The target is a DUF2853 domain-containing protein from a Verrucomicrobiales bacterium.

Target sequence: MSRLDDLMEQYISDLTEMGEPVDKKFLFAVVKACGPAIYRKDSSLVASSDPEELGRVKNNFLIGKLGLKDTEKVDAGLAEVAQKYSKPNKHRVVFYYLLARKFKKRAALMR

Starting nanobody, numbered sequentially along its chain: DVQLVESGGGLVQPGGSLRLSCAASESTLSKLIMAWYRQGPGEQRELVAVILPDGVTNYADSVKGRFTISRDNAKNMVYLLMSNLRPEDTAVYYCNRLGGDPWGQGTQVTVSS

All structures and outcomes here are computed predictions, not experimental measurements.

Q: I'm considering ordering I33V. Is it predicted to bind better or worse than the starting design?

A: Far worse, so I33 stays. In CDR1, it rests against target D75 and L78 and makes a backbone hydrogen bond to D75. Valine is only one carbon smaller, yet the variant cannot be placed reliably on the target, suggesting that isoleucine's extra reach matters.

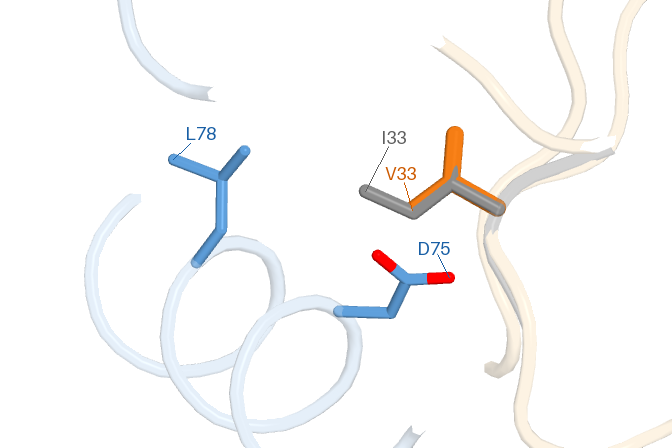
I33V overlaid on the earlier pose, with the old side chain gray, the new one orange, and target D75 and L78 blue. These views use one predicted model apiece and draw its polar contacts as dashes; some don't hold up in repeat predictions, and the text doesn't count them.

Q: Is predicted binding better after N58T, or not?

A: Better, yes, and this becomes the working design. Both side chains at this CDR2 position lie against target S49 and P51. The partners are unchanged, but a compact residue with a hydroxyl may fit beside them more comfortably than an amide.

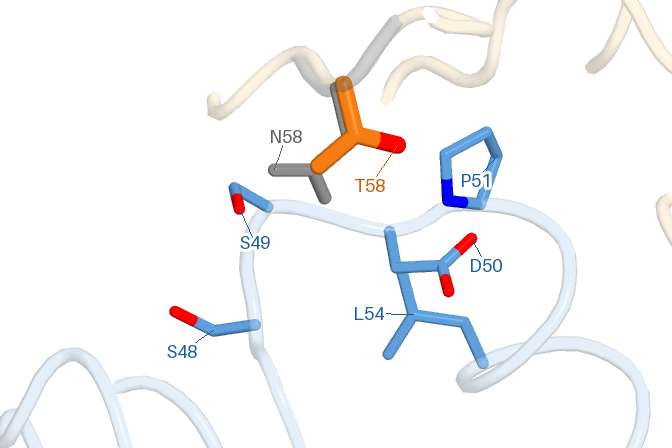
N58T with target S49, P51 and their neighbours.

Q: Can I order L29I without worrying about losing binding?

A: Yes, binding is expected to hold about steady. Neither leucine nor its isomer makes a lasting target contact from this CDR1 position. With nothing gained, the working design keeps L29.

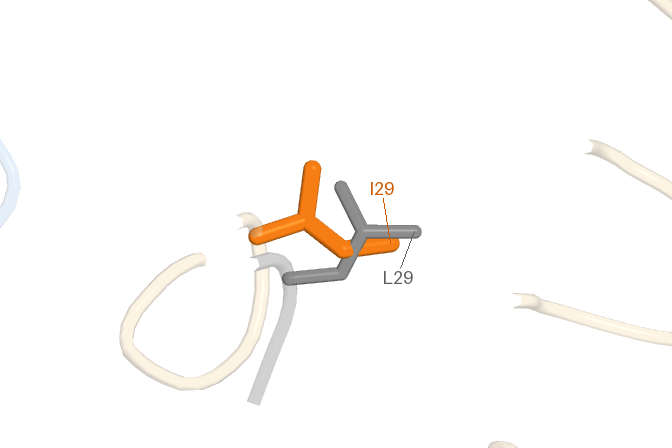
L29I, with no target residue near enough to draw.

Q: Does K31Y raise predicted binding?

A: It lowers it, so K31 stays. Lysine and tyrosine both lean on target E72 from CDR1. A plausible cost is the loss of a positive charge beside that acidic side chain.

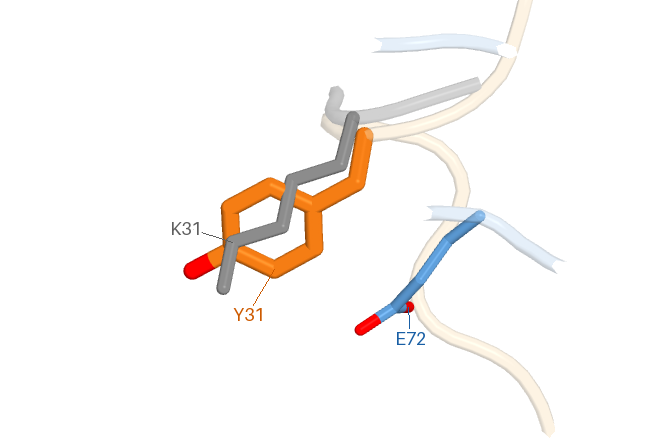
K31Y beside target E72.

Q: Would T58S/G100S be preferred over the working design for engaging the target?

A: Yes, it is predicted to bind better, and both replacements carry forward. Binder S58 keeps its contact with target P51 but loses S49. In CDR3, where glycine had no stable contact, S100 hydrogen-bonds to target K58 and D70, and binder G99 gains a backbone hydrogen bond to target N59. These bonds could explain the gain, though neither replacement is tested alone.

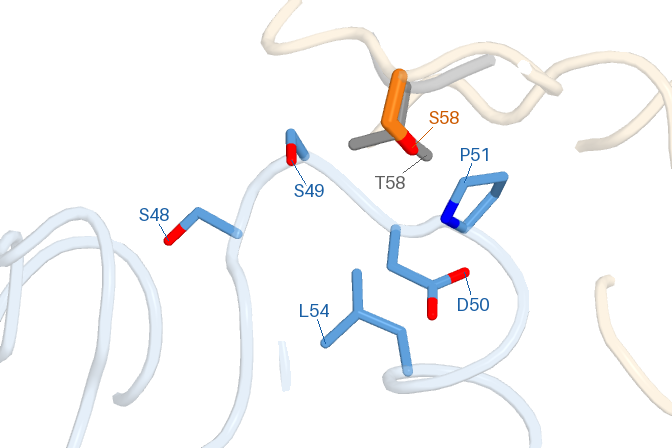
T58S with target S49, P51 and nearby residues.

Q: How does K31L/R97Y change binding?

A: It sharply erodes predicted binding, and the pair is dropped. Binder K31 only grazes the target in the working design, but R97 in CDR3 forms salt bridges with target D70 and D75 and hydrogen-bonds to the backbone of D70 and T71. The variant has no dependable pose. Losing arginine is the likelier cause, although both replacements remove a positive charge.

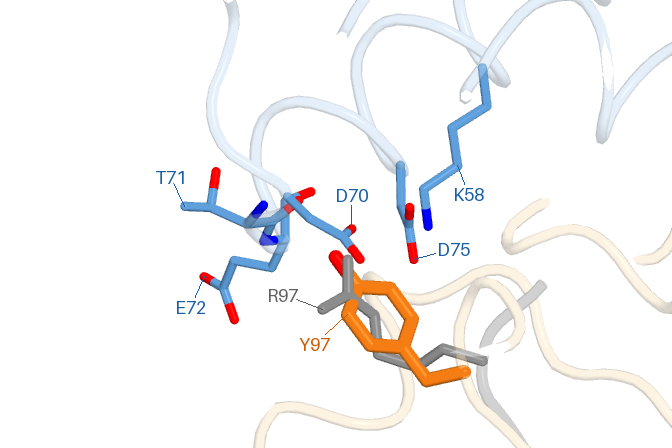
R97Y overlaid on the earlier pose, near target K58, D70, T71 and D75.

Q: Before I order L32Y, is it expected to bind better or worse than the working design?

A: Worse, so L32 stays. Either residue sits against target E72, but with tyrosine in CDR1 the CDR3 contacts shift. Binder R97 loses its packing against target D70 and its bond to T71, while gaining a backbone bond to target K58. Binder L98 now leans on target K58 and moves its backbone bond from there to N59. The bulky ring may be nudging the interface out of its preferred fit.

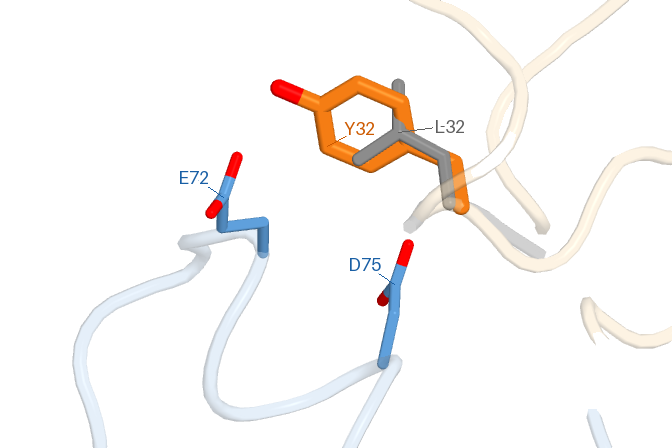
L32Y beside target E72 and D75.

Q: Is binding better after L32S, or not?

A: Not better; the prediction is about the same, and L32 is retained. Serine only brushes target E72 and D75, and binder R97 loses its bond to the backbone of target D70. Leucine's close contact with E72 therefore seems dispensable.

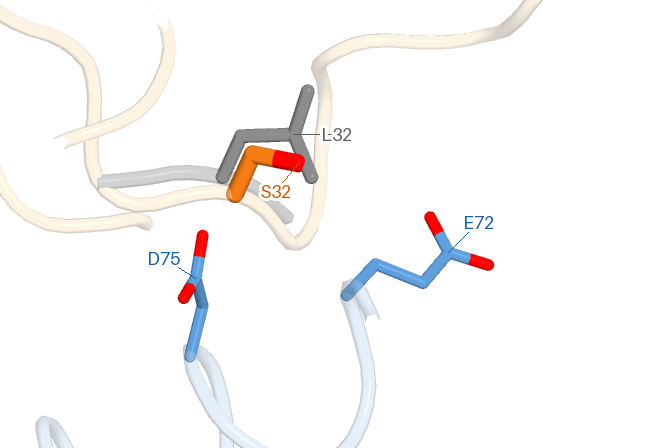
L32S beside target E72 and D75.

Q: Can I order R97I without risking binding?

A: No, predicted binding drops steeply, so R97 stays. Isoleucine's side chain can supply neither the salt bridges to target D70 and D75 nor the hydrogen bonds, and no convincing pose emerges. This single replacement shows arginine's value in the model, despite its closeness to the target's positively charged K58.

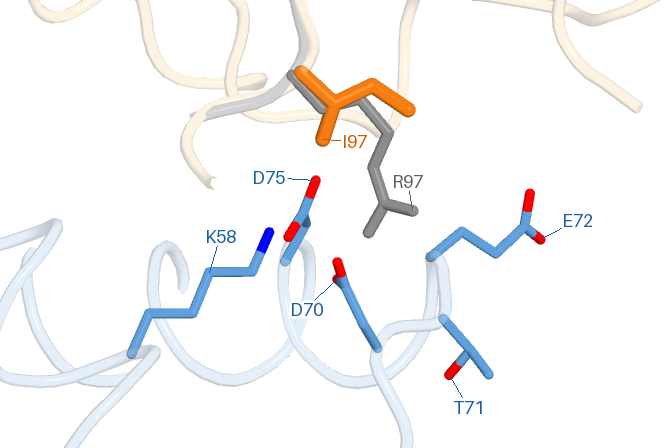
R97I overlaid on the earlier pose, near target K58, D70, T71 and D75.

Q: Does S58V raise modelled binding?

A: No, it lowers it, and S58 remains. Valine touches target S49 and D50 as well as P51. Binder K31 also settles against target E72, and framework L47 gains a backbone bond to target E52. More contacts need not mean a better design: this largely polar target loop may prefer a hydroxyl to a purely hydrophobic side chain.

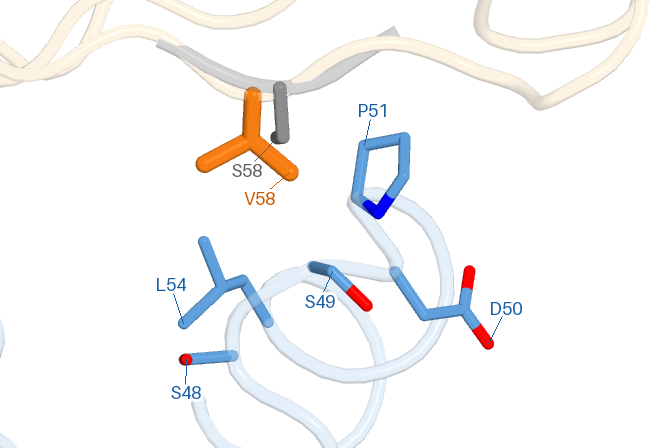
S58V with target S49, D50, P51 and their neighbours.

Q: Would L52T/R97S be preferred over the working design?

A: No, the working design is predicted to bind far better and is kept. The pair shrinks the CDR2 leucine that covers target A79 and removes the arginine that pairs with target D70 and D75. No reliable pose remains. The R97I result suggests that losing arginine could be enough, leaving the effect of L52T unknown.

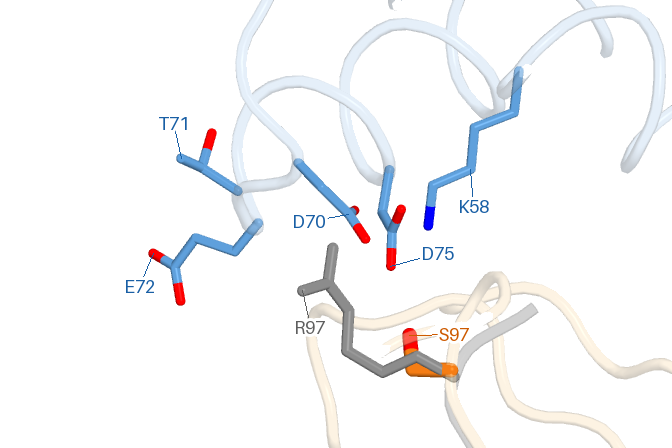
R97S overlaid on the earlier pose, near target K58, D70, T71 and D75.

Q: How does L29I change binding when made in the design carrying S58 and S100?

A: It boosts predicted binding, and I29 joins the working design. Neither residue holds a steady target contact, so the contacts explain neither the gain nor why the same replacement was neutral earlier. An indirect effect on the shape of CDR1 is one possibility.

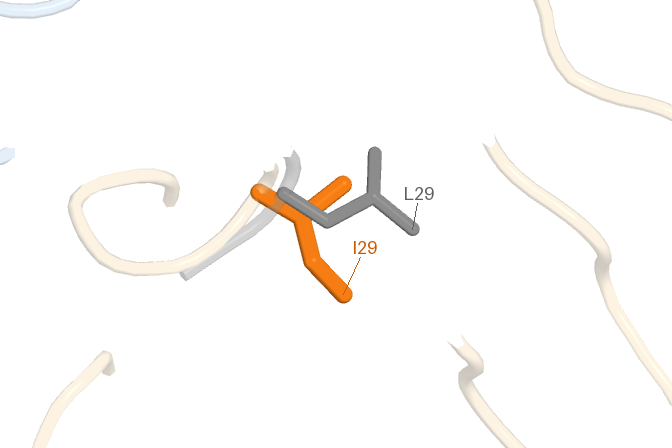
L29I, with no target residue within drawing range.

Q: I'm weighing an order for L32I/I33V. Is it predicted to bind better or worse than the working design?

A: Far worse, and neither replacement is kept. Binder I32 touches target D75 as well as E72, but V33 rests against target A79, giving up isoleucine's contacts with D75 and L78, including the backbone bond. Given its earlier result alone, I33V is the likelier cause.

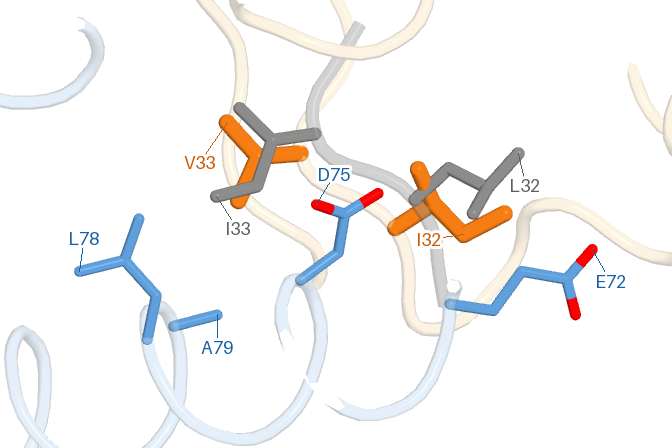
L32I/I33V with target E72, D75, L78 and A79.

Q: Is computed binding better after Y59M, or not?

A: No, it is worse, so Y59 stays. Both residues merely skim target S49 and P51 from CDR2. Elsewhere, binder S58 gains a hydrogen bond to the backbone of target S48, while binder S100 loses its bond to target K58, so the cost may be indirect.

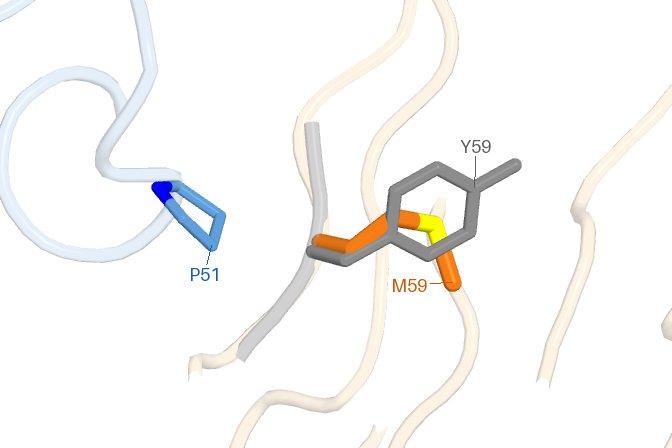
Y59M near target P51.

Q: Can I order L32M/R97K and expect to keep binding?

A: No, a large drop is predicted, and the pair is set aside. Binder K97 keeps the salt bridge and backbone bond to target D70 but lacks arginine's links to T71 and D75. Binder M32 leaves target E72 and scarcely reaches D75. Binder S58 and S100 also lose target P51 and K58, respectively. Positive charge alone may not replace arginine's broad, forked tip, though L32M could share the blame.

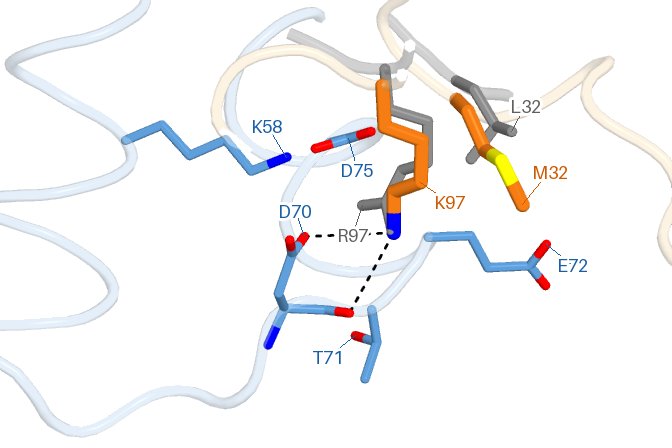
L32M/R97K with target K58, D70, T71, E72 and D75.

Q: Does I33V, made alone in the current working design, raise predicted binding?

A: It lowers it greatly, and I33 stays. Valine makes only glancing contact with target D75 and A79, without the packing against L78 or the backbone bond to D75. The improvements elsewhere apparently cannot make up for the shorter side chain.

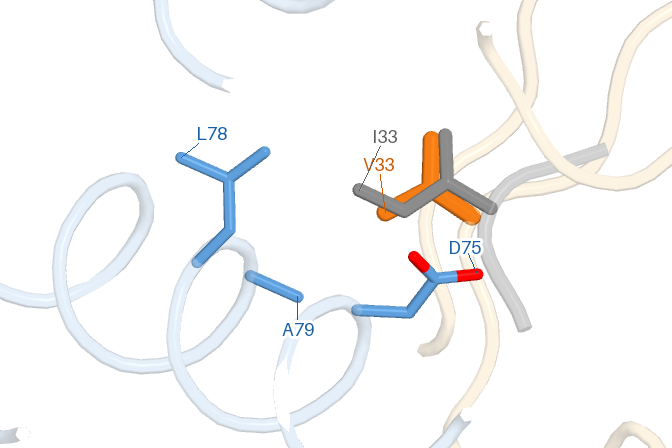
I33V with target D75, L78 and A79.

Q: Would L52F/P53F be preferred for engaging the target?

A: No, the working design is expected to bind far better and stands. Its L52 and P53 both nestle against target A79, whereas the variant finds no trustworthy pose. Two aromatic rings may crowd this helix, or losing proline may reshape CDR2; the pair cannot separate these effects.

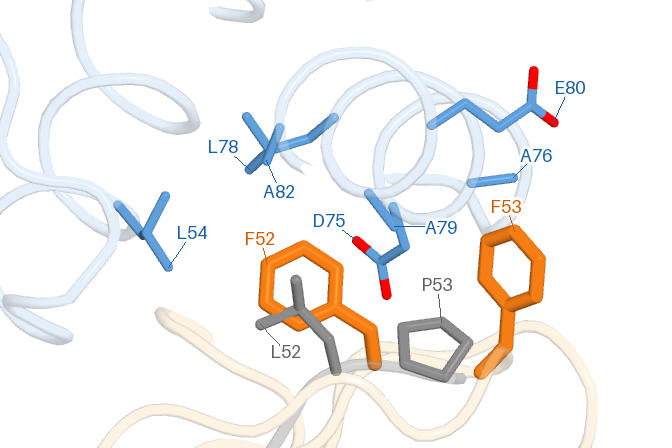
L52F/P53F with target D75, A76, L78, A79 and their neighbours.

The best design overall carries L29I/N58S/G100S. It is predicted to bind far better than the start, with a confidently modelled interface.

Final sequence: DVQLVESGGGLVQPGGSLRLSCAASESTISKLIMAWYRQGPGEQRELVAVILPDGVTSYADSVKGRFTISRDNAKNMVYLLMSNLRPEDTAVYYCNRLGSDPWGQGTQVTVSS

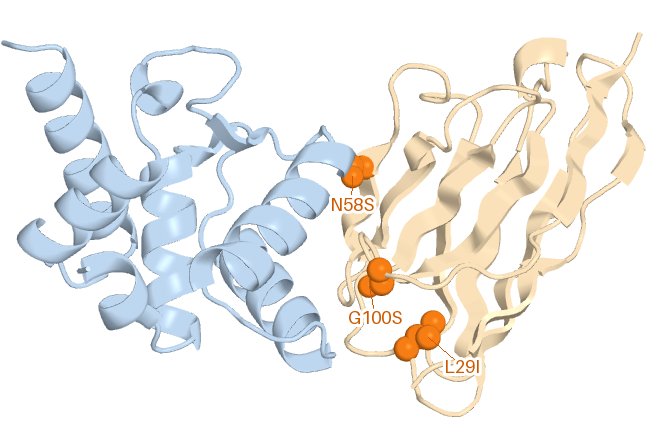
The final complex, with the target pale blue, the binder pale orange, and side chains that differ from the start as orange spheres.

The predictions favor two binder anchors above all: arginine at 97, spanning target D70, T71 and D75, and isoleucine at 33, against target D75 and L78. Every design that replaces either fares far worse, even with a close relative such as lysine or valine.

Around those anchors, they favor a small hydroxyl-bearing residue at binder 58, beside target P51. Serine at 100 adds hydrogen bonds to target K58 and D70, though its benefit is seen only together with T58S. Binder K31 and Y59 are worth keeping, and I29 helps in the later background. Binder L47, V50 and L98 provide hydrophobic contacts but are never varied. The predictions disfavor tyrosine at binder 31 or 32, valine at 58, methionine at 59, and paired phenylalanines at 52 and 53.